# Designing a minibinder against a P2X purinoceptor 7-like protein

The target was a P2X purinoceptor 7-like protein from the beetle Zophobas morio, possibly a single domain of it.

Target sequence: MEGVCPYSFEPRYSQTNLEKKNPGDIDKFKGRTGNLLWCSCGFCVQMQTDMESICCNDFEQICTVMGSCDCITLHSSFEKVVLNIDTLTAARYHLLLHASSYEKERLKETTNNLWRHIAYKQFVYWINGWVPLGKHNRKIIPSCVIQKIREEYPEADNNYTGFIPTQGEDANYFD

The site combined a helical surface, running from the target's K80 past T87 and A90 to H94 and H98, with a largely hydrophobic stretch from W126 through W130 to P132. The binder had 79 residues and met this site with its first two helices and the loop between them.

Starting binder sequence: NNEEEEEELLEEYLFLTTPFKILVAFFLMDGKITKEEAQILYFAYDSLKKYFEEKGVDPELIKEFEEYFLSIKKLIESQ

Modelled complex:
């Protein structure tokens, strides 16, 4: 299965070429940008779009995995599955076994952008029971999770591209 | 073409069972698999088995994965 991943490699924004993100068709998150009133887990951060302004408590699929924890990032296995560099290194080599020539070149770069990308994939697999999602079925990750991953693998200029929808693709949420 | 379809299913089986085995290895690094870690493995196993059955993966491969999982479950239960 060539090139399919739950959270595709993100292009970097340049300062002169910042694009407006496509608005999602999802109105239930409208008005979330600019505040944290929608966060019930206590660990969310403000995001640049309503589409990305989501909490782990917004999704029953995540709540099921979370159990009694207040936030999925407090789950005792979160660090080992999503943040641990040895786990991410093993995941990187596993991805290389199935990567296209382009993906192999990106996967050779051991930047924090790469480690965040792999961490996002690990989170999605964890929540989805390690079953593949299929091509172009990327999941938008809750802001609390995004923040923990960014803290572990920061971008030097603090400039993150966020979720960029591909052509003909709607936002895919858990549930 | 049955031969191509079987090869694709074998490749997918190997691709999906490898992360499961990696999780087991990392959870065991401290000598024990915790209850919370075990729940991750149980959920992943149940999900993967169902996925393989729906895709028509060779029953012998599904049996091999089940035997591996049962050995891990026995280890967890003996802690």
């Amino acid at each position: 299965m060539e090139g399919v991943c739950p959270y595709s490699f993100e292009p970097r924004y340049s300062q002169t070429n910042l694009e407006k993100k496509n608005p999602g068709d999802i109105d239930k998150f409208k008005g979330r940008t600019g505040n944290l009133l929608w966060c019930s887990c206590g660990f969310c951060v403000q995001m640049q779009t309503d589409m990305e302004s989501i909490c782990c408590n917004d999704f029953e699929q995540i709540c099921t995995v979370m159990g009694s924890c207040d936030c999925i990032t407090l789950h005792s296995s979160f660090e080992k599955v999503v943040l641990n560099i040895d786990t991410l290194t093993a995941a990187r080599y596993h991805l290389l076994l199935h990567a296209s020539s382009y993906e192999k070149e990106r996967l050779k770069e051991t930047t924090n952008n790469l480690w965040r990308h792999i961490a996002y994939k690990q989170f999605v697999y964890w929540i989805n029971g390690w079953v593949p999602l299929g091509k172009h079925n990327r999941k938008i990750i809750p802001s609390c999770v995004i923040q923990k991953i960014r803290e572990e693998y920061p971008e030097a200029d603090n400039n993150y591209t966020g979720f960029i929808p591909t052509q003909g693709e709607d936002a895919n949420y858990f549930d | 073409n049955n031969e191509e379809e079987e090869e694709e299913l074998l490749e997918e089986y190997l691709f999906l069972t490898t992360p499961f085995k990696i999780l087991v290895a990392f959870f065991l690094m401290d000598g024990k698999i915790t209850k919370e870690e075990a729940q991750i493995l149980y959920f992943a196993y149940d999900s993967l088995k169902k996925y393989f059955e729906e895709k028509g993966v060779d029953p012998e491969l599904i049996k091999e994965f089940e035997e591996y999982f049962l050995s891990i479950k026995k280890l967890i239960e003996s802690q």

All structures and binding outcomes here were predicted by computer modelling, and none was measured. Each round made one or two replacements in the parent, the best design up to that point, and compared the result with it.

## Helix 1 near the target's H94 and P132

Round 1 combined P19L and F27W and was predicted to impair binding severely. In the parent, P19 had rested against the target's H94, and F27 against K80 and V81. The variant could not be placed reliably on the target. Larger side chains may have crowded either spot, but the two effects could not be separated.

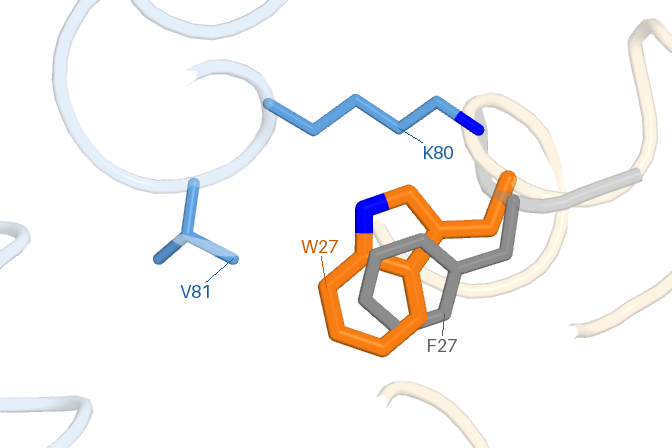
F27W near the target's K80 and V81, overlaid on the parent's pose, with the old side chain gray, the new one orange and target residues blue. Here and below, any dashes link polar atoms that lie close in one sampled model; a bond that most other predictions lack is treated as absent in the text.

In round 2, L16D was predicted to be very damaging. The leucine had packed against the target's P132, and with aspartate no dependable binding pose emerged. A charged group was probably a poor partner for the nonpolar proline ring.

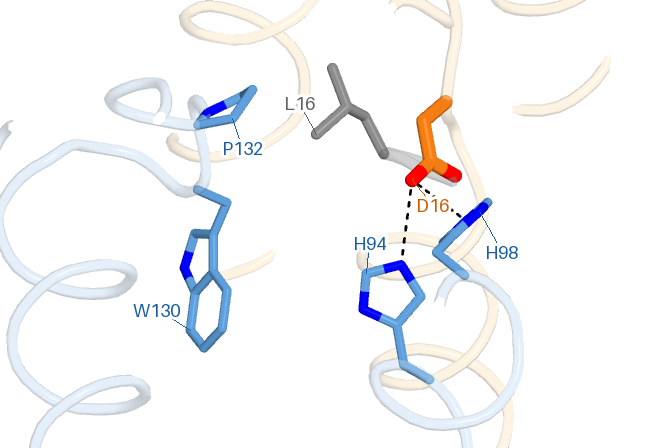
L16D with the target's H94, H98, W130 and P132.

T18E, in round 3, was predicted to improve binding. Threonine had only leaned on the target's H94, whereas glutamate kept that contact and hydrogen-bonded to both H94 and H98. Its longer reach and its carboxylate, a good acceptor for histidine NH groups, likely explained the gain. This variant became the parent.

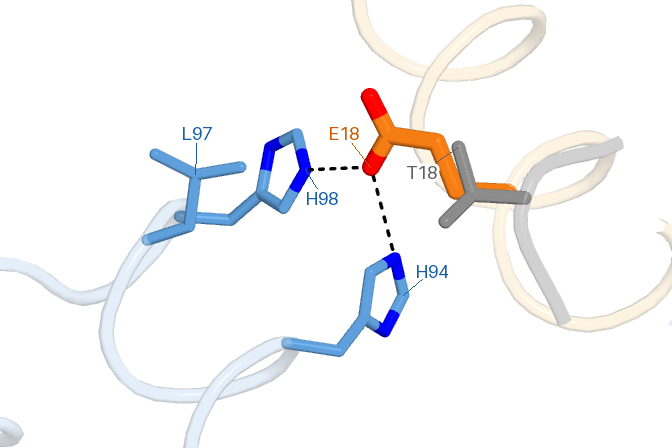
T18E with the target's H94, L97 and H98.

## The W130 loop and the margins of the interface

Round 4 paired L16M with L48Q, a combination predicted to be advantageous. Methionine kept the contact with the target's P132 and also reached V131. On helix 2, L48 had lain against the target's W130 and V131; glutamine gave up V131, stayed on W130 and hydrogen-bonded to its backbone. The binder's Y51 lost touch with P132. Broader nonpolar contact, the new bond or both could have helped, and both replacements were carried forward.

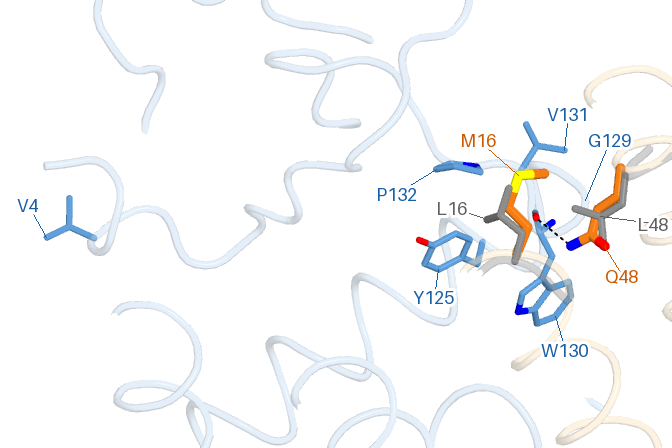
L16M and L48Q with the target's Y125 and its loop from G129 to P132.

For round 5, E11K and K55V together were predicted to leave binding essentially unchanged. Neither position, on helix 1 and helix 2 respectively, held a lasting contact with the target before or after, which probably explained why the altered charges mattered so little. The parent was retained.

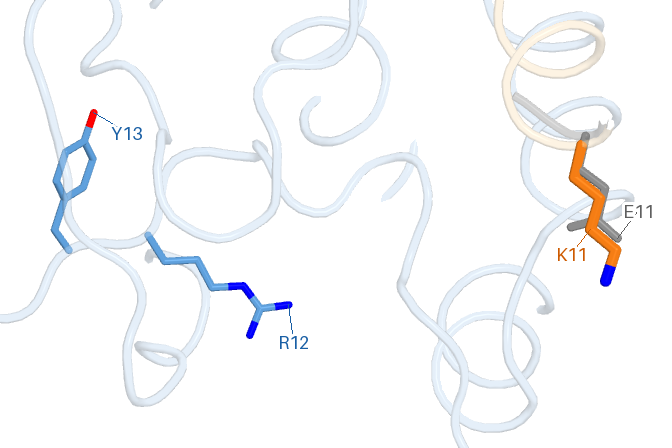
E11K with the target's R12 and Y13.

Round 6 introduced E12S, which was predicted to be tolerated, without a gain. Neither glutamate nor serine at this helix 1 position engaged the target consistently, and the replacement was not kept.

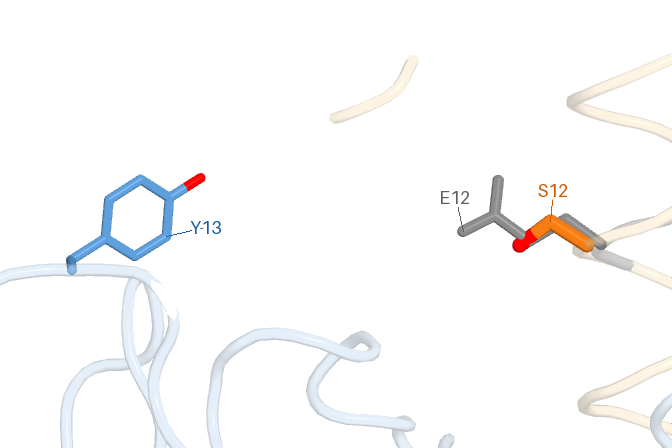
E12S with the target's Y13.

E36R, in round 7, was predicted to impair binding sharply. E36, on helix 2, had only grazed the target's H75, S76 and S77, yet the arginine variant had no reliable pose. Such light contacts did not explain the loss, although the added bulk or reversed charge may have been unwelcome.

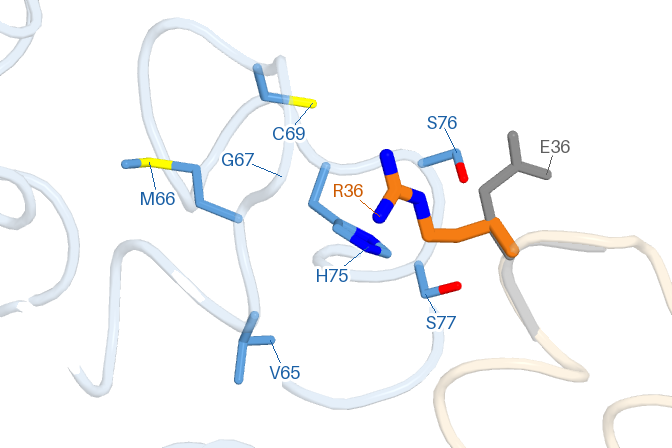
E36R, overlaid on the parent's pose, with the target's V65, H75, S76 and S77.

## The central faces of helices 1 and 2

In round 8, F15E was predicted to be highly damaging. F15 had packed against the target's H94 and H98 and made a backbone hydrogen bond to H94; glutamate merely brushed H94. The binder shifted, its I22 meeting the target's Y93 and H94 and its F26 moving off D86 to touch T89. E18 lost its bond to H94, and L23 left W130. The aromatic ring appeared to have anchored the whole helix.

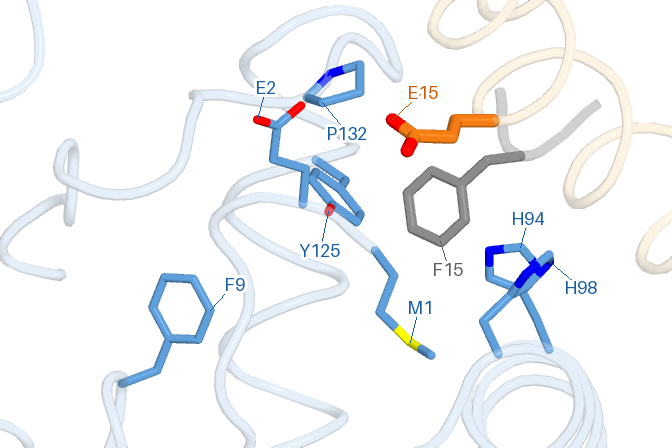
F15E with the target's H94, H98, Y125 and P132.

Round 9 brought I40Q, predicted to weaken binding greatly. I40, on helix 2, had sat against the target's W126 and W130, and the glutamine variant did not settle into a credible pose. A polar amide was presumably a poor substitute for hydrocarbon beside two tryptophan rings.

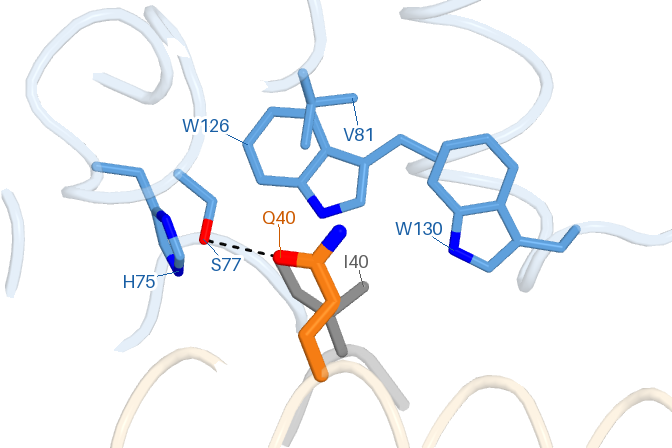
I40Q with the target's V81, W126 and W130.

With F26I in round 10, binding was predicted to improve. The phenylalanine on helix 1 had covered the target's D86, T87 and A90. Isoleucine kept D86 and T87 and added K80, while the binder's I22 took up contact with A90. The smaller, branched side chain may have let the helix seat more closely. The variant became the new parent.

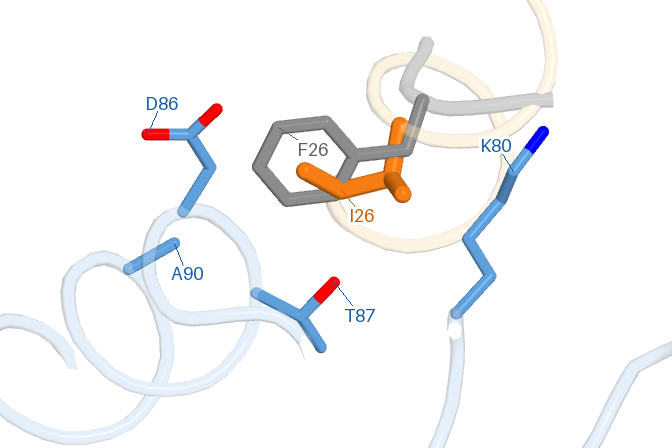
F26I with the target's K80, D86, T87 and A90.

L23Y, in round 11, was predicted to impair binding substantially. Leucine had packed on the target's W130; tyrosine did too, while also touching T87 and hydrogen-bonding to Q122. On helix 2, E37 gained packing with the target's K80, and I40 with S77 and K80. However, three helix 1 contacts disappeared: P19 with W130, I22 with A90 and I26 with K80. The larger ring may have propped that helix away, costing more than the additions returned.

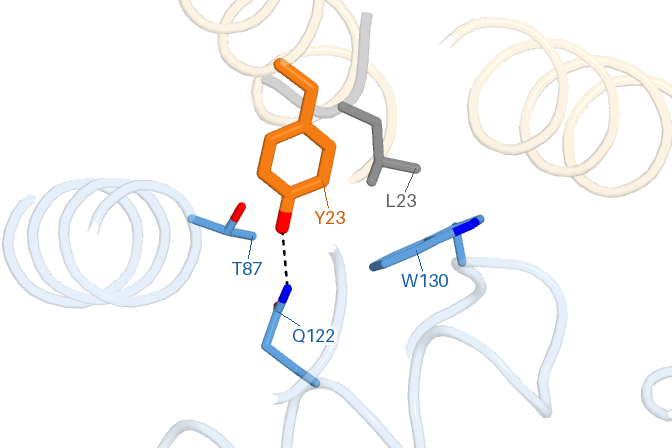
L23Y with the target's T87, Q122 and W130.

## Around the target's histidines and tryptophans

Round 12 made E11Q, predicted to be neutral for binding. Glutamate had skimmed the target's M1 and H98, and glutamine skimmed only H98. As in round 5, the charge at this peripheral position seemed unimportant, and the parent stayed.

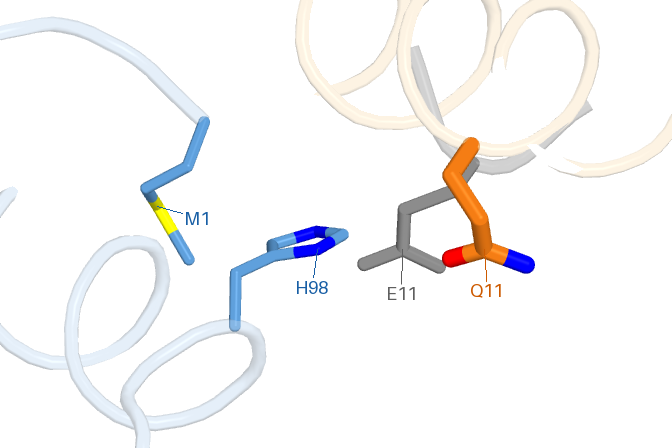
E11Q with the target's M1 and H98.

E36A and Q48K, combined in round 13, were predicted to be severely damaging. In the parent, E36 had lightly touched the target's H75 to S77, and Q48 had bonded to the W130 backbone. No trustworthy pose remained. Lysine may have failed to reproduce that bond, but round 7 had shown position 36 to be sensitive too, so either replacement could have been responsible.

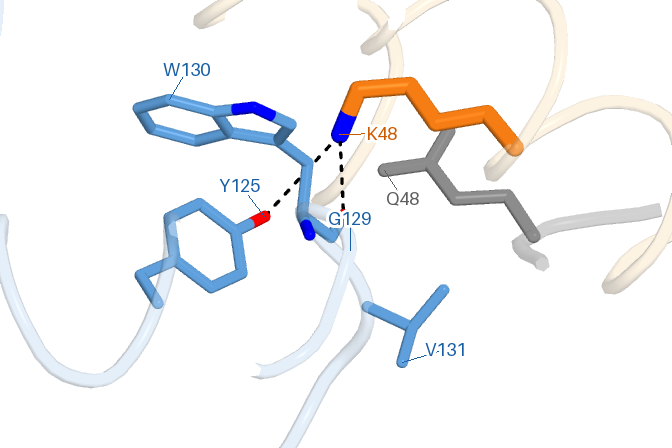
Q48K with the target's Y125, G129, W130 and V131.

In round 14, F15V with I22V was predicted to impair binding heavily. By then F15 had been contacting the target's M1, V4, H94, L95 and H98; valine kept only the H98 packing and the backbone bond to H94. I22 had packed against the target's A90 and H94, whereas valine scarcely reached A90. The binder's P19 also lost W130. Both smaller side chains probably left space unfilled, though their shares of the loss were unknown.

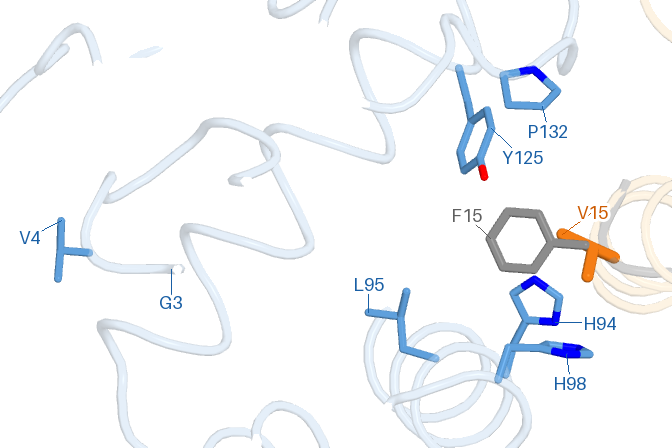
F15V with the target's V4, H94, L95 and H98.

Round 15 joined E18Q to S47N, and the pair was predicted to be strongly damaging. Q18 still hydrogen-bonded to the target's H94 and H98, and N47, like the serine, lay against G129. Elsewhere, the binder's I40 gained the target's W130 and Y51 gained P132, while P19 lost W130 and F43 lost N128. These exchanges did not clearly account for so large a drop. Losing the charge at 18 or adding bulk at 47 were both possible causes.

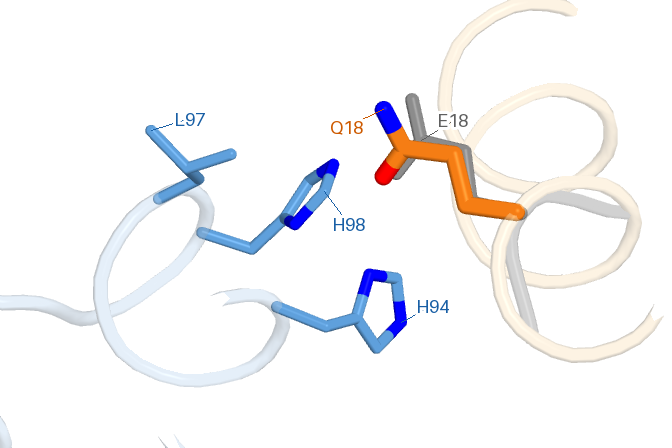
E18Q with the target's H94, L97 and H98.

I40E, in round 16, was predicted to reduce binding greatly. Glutamate traded isoleucine's packing on the target's W126 for a hydrogen bond to it. The binder's F15 gained the target's Y125, but P19 lost W130, I26 lost D86 and F43 lost N128. Together with I40Q, this suggested that the position needed nonpolar packing that a hydrogen bond could not replace.

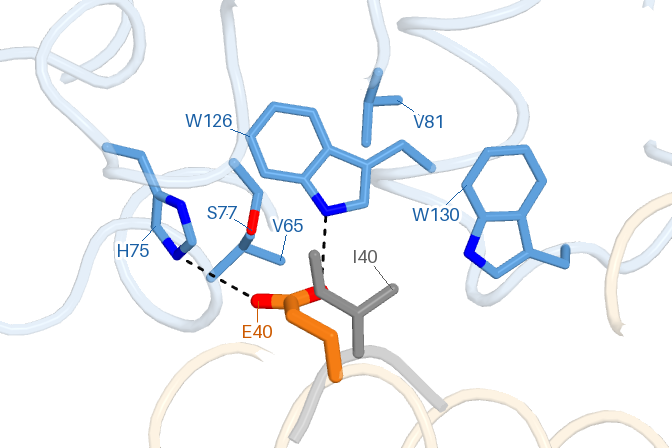
I40E with the target's V81, W126 and W130.

## The whole interface

The best design came from round 10 and carried L16M, T18E, F26I and L48Q. It was predicted to bind far better than the starting design, with a confidently modelled interface.

Final binder sequence: NNEEEEEELLEEYLFMTEPFKILVAIFLMDGKITKEEAQILYFAYDSQKKYFEEKGVDPELIKEFEEYFLSIKKLIESQ

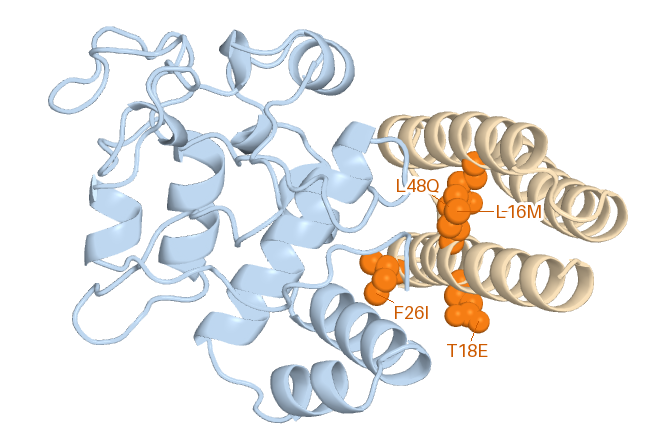
The final complex, with the target pale blue, the binder pale orange and side chains differing from the start as orange spheres.

On helix 1, the predictions favored a large aromatic residue at 15 and glutamate at 18 against the target's H94 and H98, and a nonpolar side chain at 16 against V131 and P132. Moderately sized aliphatic residues suited the middle, with leucine preferred to tyrosine at 23 and isoleucine to phenylalanine at 26. P19, I22 and F27 added packing but were never replaced alone.

On helix 2, the predictions favored hydrophobic isoleucine at 40 against the target's W126, and glutamine at 48, in company with M16, bonding to the W130 backbone. The binder's F43, A44, S47 and Y51 lined the same target loop, while D30 and E37 formed salt bridges with the target's K80; these roles were not tested individually.

The replacements tried at 11, 12 and 55 made little predicted difference. The predictions argued against acidic residues at 15 and 16, polar ones at 40, arginine at 36, and gaining a hydrogen bond at the expense of existing packing.